Interviewer: The target is an SCP2 sterol-binding domain-containing protein from Hydrogenobacter thermophilus: MKASTDDFLRELKLIAHHMEEAYRSKLESITSPLLLVIRLPDGTDARFVISKRGIKLYQEEQDIPQKIFITYRDFMRVLEKPSRALRYIFEGKIKVVGDYRILMKIFENTL

The starting binder is a nanobody, numbered sequentially along its chain: DVQLQASGGGSVQAGGSLRLSCVASQNILNFFFMGWYRQVPGSQRERVALISSDEASYAGSVEGRFTISRDNAKNSIYLQMNNLKPEDSAVYYCRARSGRSYWGQGTQVTVSS

Co-folded model of the target and the binder:
Amino acid sequence: MKASTDDFLRELKLIAHHMEEAYRSKLESITSPLLLVIRLPDGTDARFVISKRGIKLYQEEQDIPQKIFITYRDFMRVLEKPSRALRYIFEGKIKVVGDYRILMKIFENTL
Amino acid sequence: DVQLQASGGGSVQAGGSLRLSCVASQNILNFFFMGWYRQVPGSQRERVALISSDEASYAGSVEGRFTISRDNAKNSIYLQMNNLKPEDSAVYYCRARSGRSYWGQGTQVTVSS
């Protein structure tokens, strides 16, 4: 209601900053970047690159074959309870694209 | 469950200062961010300031006048409000965000000209 695309992006940037600090050593072990695409409640997308450099907004000139698609609401529910991630993949709430071997390594280090 | 207790509101003249406090019932390092919002009757709540670790952001209307801060040991955030204007009059709410949002009860700020 009072939230706009800009407000959701501000919140996601703050979350990204928190996660960079909380998971710094795990991020540094990442060998291939991951694109996280979050569908915002207004129907637009927020895109973040997760890599050893951190969790940064996506620059369109970068091709990232490993991708995760999720809605804002489901993303927040996974952040609250990470065990939901596997269930949401089975339910189709999380779409995973790319080399599953690379994605499995990232999930093992995070989950 | 998470409880947030906001305090520090009151009446001041324009140009004055107030400091709001918000105490959380659990470790604030567990939240992705916390912040202050305000609402006048008949309007939607608006963001005033957010803080995550040491990074803060502000609404344009308060930047340079308000400062948000954190005290992890006291599980608290604060809003230092300087050079207050009548248009800052509102009920101020504390918010904490994890996978869900938690809101405190409001504290009234009234700035008279």

Where do they meet?

Designer: Mainly on the target's helices, where the hydrophobic Leu14, Ile15, Met19, Met76 and Leu79 lie among charged residues and histidines. All structures and binding effects here are model predictions, not experimental findings.

Interviewer: What does Glu55Asn do in the binder's CDR2?

Designer: Glu55 only grazes the target's Leu14 and His17. The mutant comes out about level in the prediction. Asn55 and the neighbouring Asp54 gain hydrogen bonds to His17, but these bring no clear benefit, so Glu55 stays.

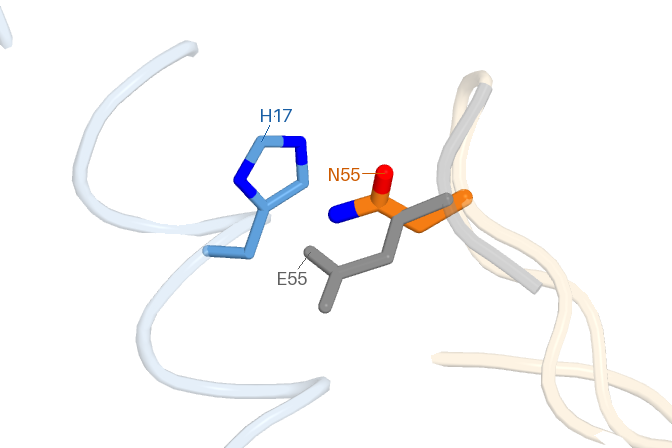
Glu55Asn beside the target's His17, with the old side chain gray, the new one orange and target residues blue. Here and below, any dashes link polar atoms that lie close in one sampled model; the discussion ignores those that don't recur across predictions.

Interviewer: And Phe32Asn, in CDR1?

Designer: Phe32 rests against the target's Ile15, His18, Met19 and Leu79. The mutation is expected to hurt badly. No reliable binding arrangement emerges, probably because a small polar amide cannot replace a ring in this largely hydrophobic patch.

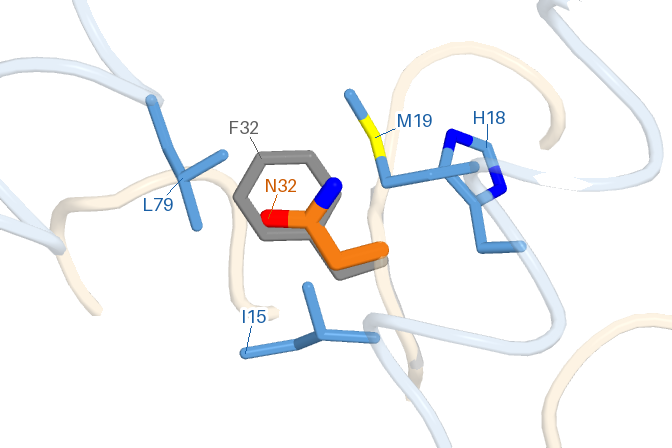
Phe32Asn with the target's Ile15, His18, Met19 and Leu79.

Interviewer: What about Ser98Thr, in CDR3?

Designer: Ser98 has no lasting contact with the target. This mutant comes out ahead in the prediction and becomes the working design. Thr98 hydrogen-bonds to the target's Glu80, perhaps because its branched side chain holds the hydroxyl in a more useful orientation.

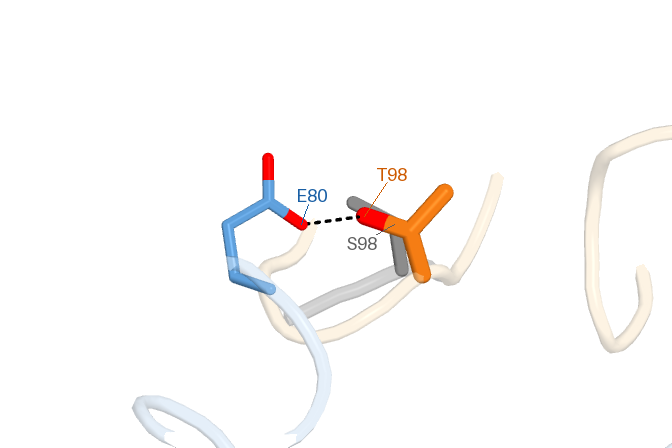
Ser98Thr with the target's Glu80.

Interviewer: How does Phe31Leu fare in CDR1?

Designer: Phe31 just brushes the target's His18. The mutant falls far behind in the prediction, with no dependable placement on the target. So faint a contact doesn't explain so large a loss.

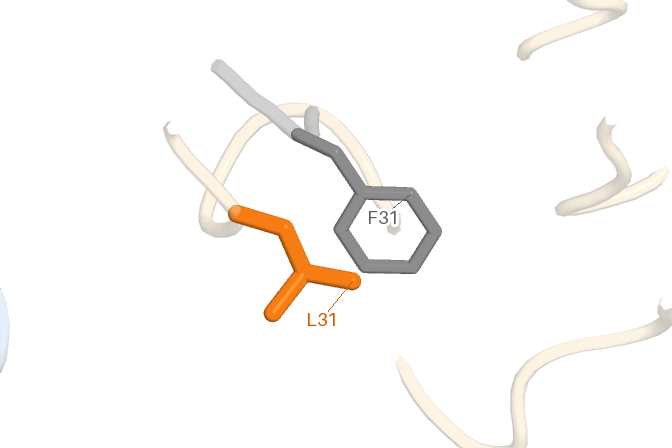
Phe31Leu, with no target residue near enough to draw.

Interviewer: And Phe33Glu, in the same loop?

Designer: Phe33 lies against the target's Glu11 and Leu14. Glutamate is expected to hurt severely, and the complex has no convincing arrangement. It likely removes hydrophobic cover from Leu14 while putting a negative charge beside Glu11.

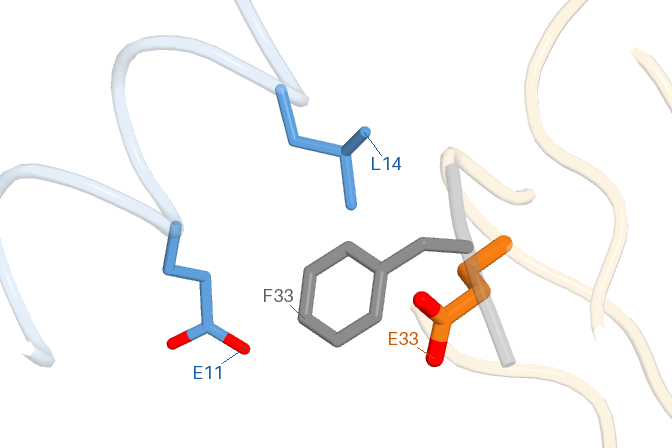
Phe33Glu with the target's Glu11 and Leu14.

Interviewer: What happens with Ser57Asp, in CDR2?

Designer: Ser57 scarcely reaches the target's Arg10. The mutation is expected to help, and it joins Thr98 in the working design. Asp57 sits against Arg10 and forms a salt bridge with it, the likely source of the gain. The binder's Glu55 also settles against His17, while its framework residues Gln44 and Arg47 lose their packing with Met1 and Arg10, respectively.

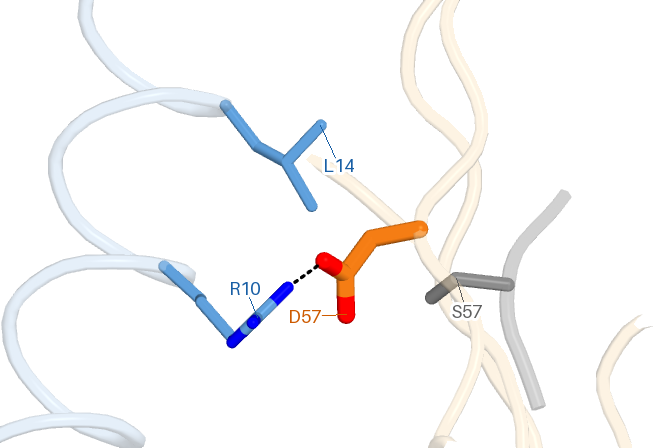
Ser57Asp with the target's Arg10 and Leu14.

Interviewer: What does Thr98Tyr do?

Designer: Thr98 supplies the hydrogen bond to the target's Glu80. Tyrosine comes out far behind in the prediction. It leans on Glu80 and bonds to that residue's backbone, but the binder loses backbone hydrogen bonds from Gly99 to Glu80 and from Phe31 to His18. The bulky ring may push the loops out of position.

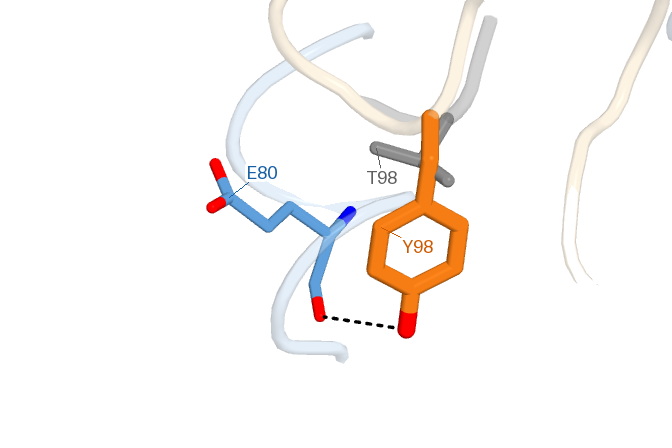
Thr98Tyr with the target's Glu80.

Interviewer: What about Phe31Leu, now that Asp57 is present?

Designer: Here Phe31 hydrogen-bonds through its backbone to the target's His18. The prediction is essentially unchanged, and Phe31 stays. Leucine keeps that bond, which needs no particular side chain. Asp57 may steady the complex enough to tolerate the swap, though the contacts don't establish this.

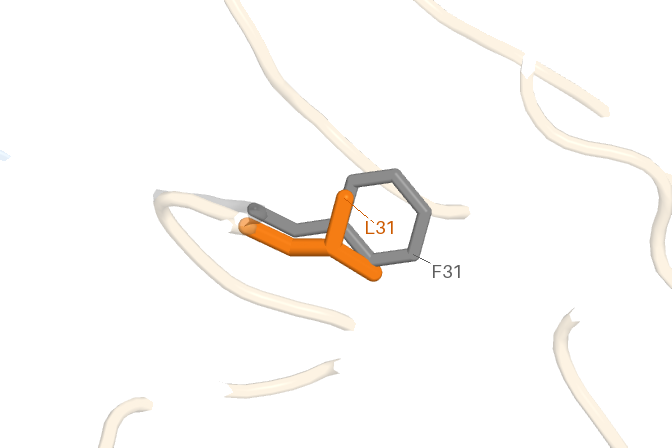
Phe31Leu in the Asp57 design, with no target residue near enough to draw.

Interviewer: And Phe33Met?

Designer: In the working design, Phe33 covers the target's Glu11, Leu14 and Ile15. Methionine is expected to hurt. It touches only Glu11, and the binder also loses Phe31's bond to His18 and Phe32's contact with Ile15, although Arg97 gains a salt bridge to Glu11. Taken with the glutamate mutant, this suggests the position needs a broad, rigid ring as well as hydrophobicity.

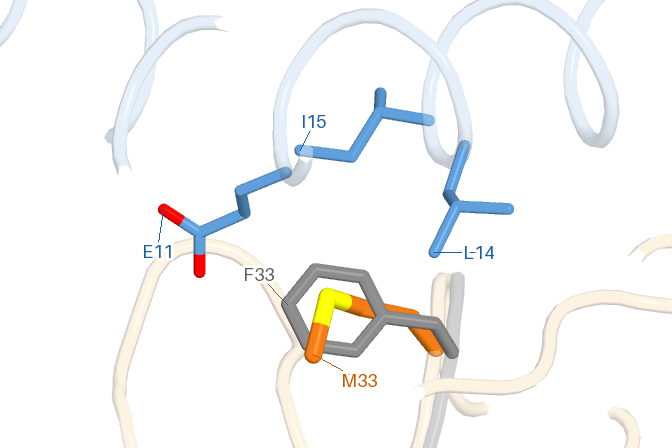
Phe33Met with the target's Glu11, Leu14 and Ile15.

Interviewer: How does Asp57Tyr do?

Designer: Asp57 pairs with the target's Arg10. The prediction puts this mutant far behind, without a trustworthy bound position. Tyrosine gives up the salt bridge, but serine had none either, so the added bulk probably matters too.

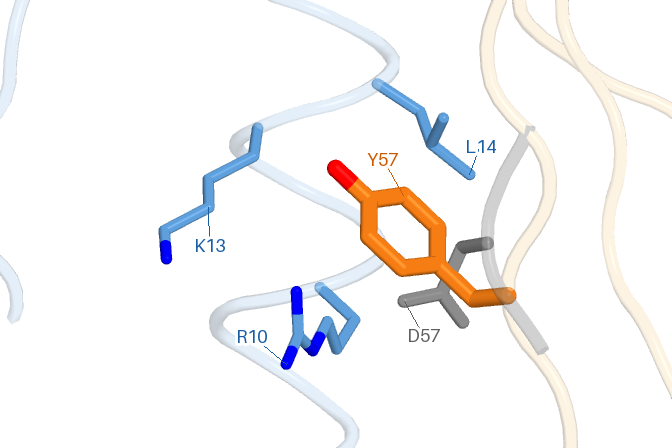
Asp57Tyr with the target's Arg10, Lys13 and Leu14.

Interviewer: What about Phe32Ser?

Designer: Phe32 still spans the target's Ile15, His18, Met19 and Leu79. Serine comes out behind in the prediction. It keeps contact with Ile15 and His18 but cannot reach Met19 or Leu79. Like asparagine, it seems too small and polar to fill the patch.

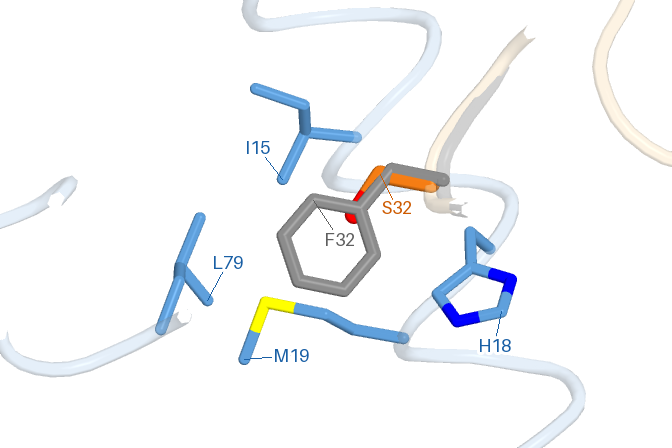
Phe32Ser with the target's Ile15, His18, Met19 and Leu79.

Interviewer: And Glu55Leu?

Designer: Glu55 now lies against the target's Leu14 and His17. Leucine is expected to help, and enters the working design alongside Asp57 and Thr98. It touches the same residues, so the gain probably comes from a better chemical match: a nonpolar side chain suits Leu14 and the histidine ring without the cost of partly burying a charge. Asparagine, tried in the starting design, removed the charge but remained polar.

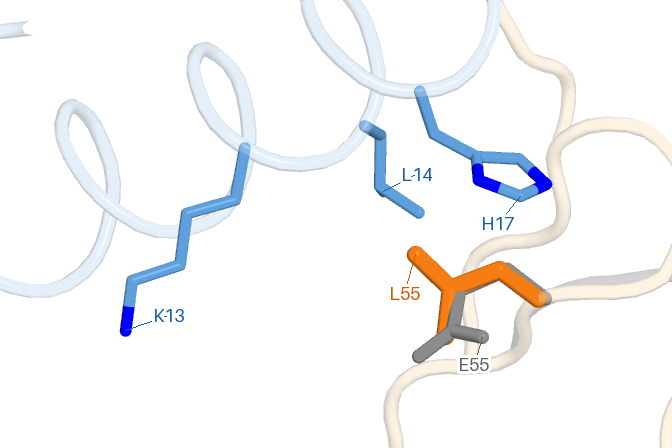
Glu55Leu with the target's Lys13, Leu14 and His17.

Interviewer: What does Ser53Gly do in CDR2?

Designer: Ser53 hydrogen-bonds to the target's His17 and Glu21. The mutation is expected to make little difference, and Ser53 stays. Glycine loses those bonds and only skims Glu21, suggesting they add little, perhaps because water can replace them.

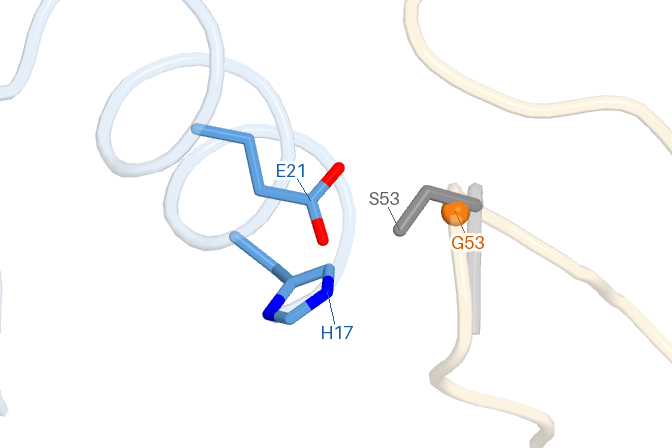
Ser53Gly with the target's His17 and Glu21.

Interviewer: And Gly99Tyr, in CDR3?

Designer: Gly99's backbone hydrogen-bonds to the target's Glu80. The prediction is roughly a tie, so glycine remains. Tyr99 rests on Glu80 instead, and the binder's Arg97 gains a salt bridge to Glu11 and a hydrogen bond to Tyr72, while Thr98 loses its bond to Glu80. The gains and losses appear to cancel.

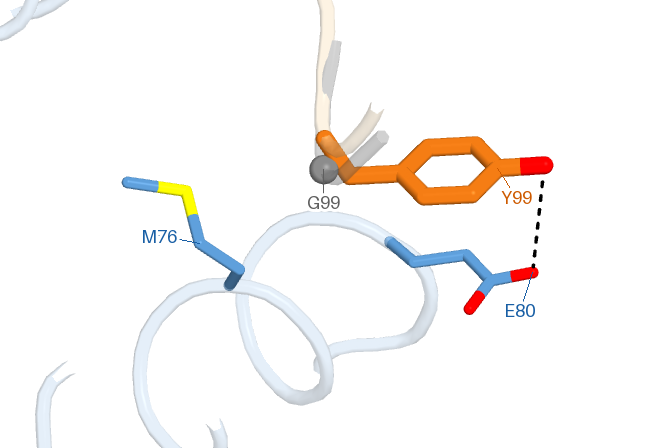
Gly99Tyr with the target's Met76 and Glu80.

Interviewer: How about Ala56Thr, in CDR2?

Designer: Ala56 makes no persistent target contact. Threonine is expected to be about neutral and isn't kept. It doesn't engage the target either, which probably explains the indifference.

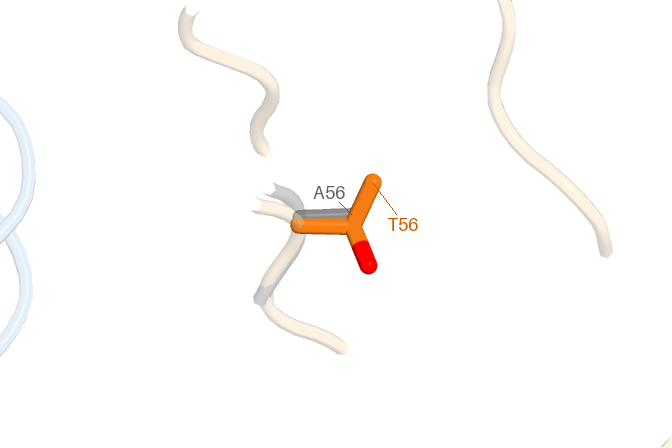
Ala56Thr, with no target residue near enough to draw.

Interviewer: And Asp54Gln, in the same loop?

Designer: Asp54 hydrogen-bonds to the target's His17 but sits near the like-charged Glu21. Glutamine comes out behind in the prediction. It holds no stable target contact, so losing the His17 bond apparently costs more than relieving the repulsion gains.

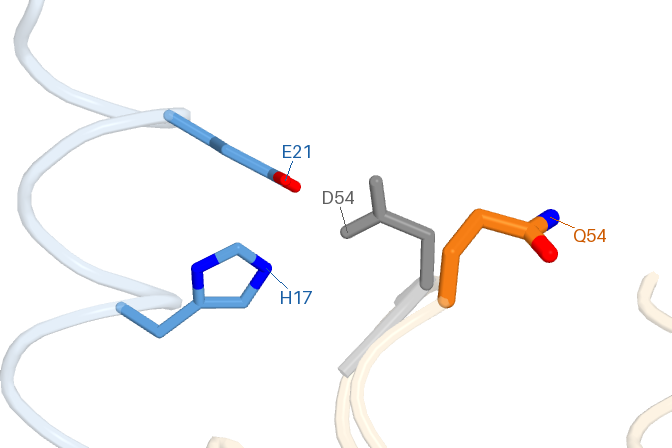
Asp54Gln with the target's His17 and Glu21.

Interviewer: Which design is best overall?

Designer: The one carrying Glu55Leu + Ser57Asp + Ser98Thr, which comes out far ahead of the start in the prediction, with a confidently modelled interface: DVQLQASGGGSVQAGGSLRLSCVASQNILNFFFMGWYRQVPGSQRERVALISSDLADYAGSVEGRFTISRDNAKNSIYLQMNNLKPEDSAVYYCRARTGRSYWGQGTQVTVSS

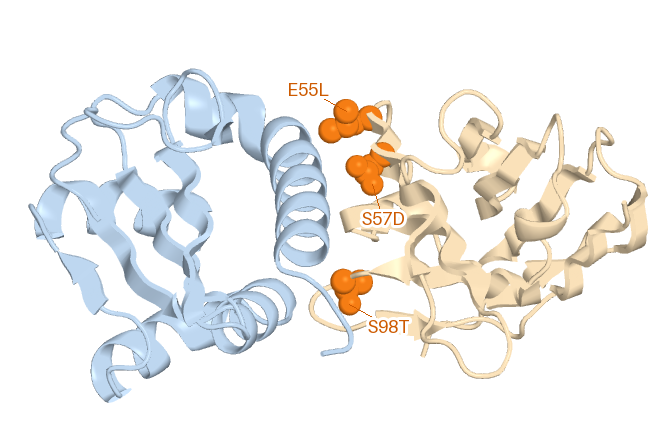
The final complex, with the target pale blue, the binder pale orange and the side chains that differ from the start as orange spheres.

Interviewer: What does this target want from a binder?

Designer: The predictions favor a hydrophobic centre: the binder's Phe32 against Ile15, His18, Met19 and Leu79, its Phe33 across Glu11, Leu14 and Ile15, and its Leu55 against Leu14 and His17. Around that, they favor compact polar side chains with matching partners: Asp57 for the target's Arg10, Asp54 for His17 and Thr98 for Glu80. The binder's Arg47 also pairs with Asp6 and Asp7, and its Arg95 with Glu11, though neither arginine is tested by mutation.

Binder positions 53, 56 and 99 tolerate the substitutions tried, while position 31 depends on context. The predictions argue against replacing the rings at 32 and 33 with smaller, polar or flexible side chains, trading Asp54 for glutamine, or putting a bulky tyrosine at 57 or 98.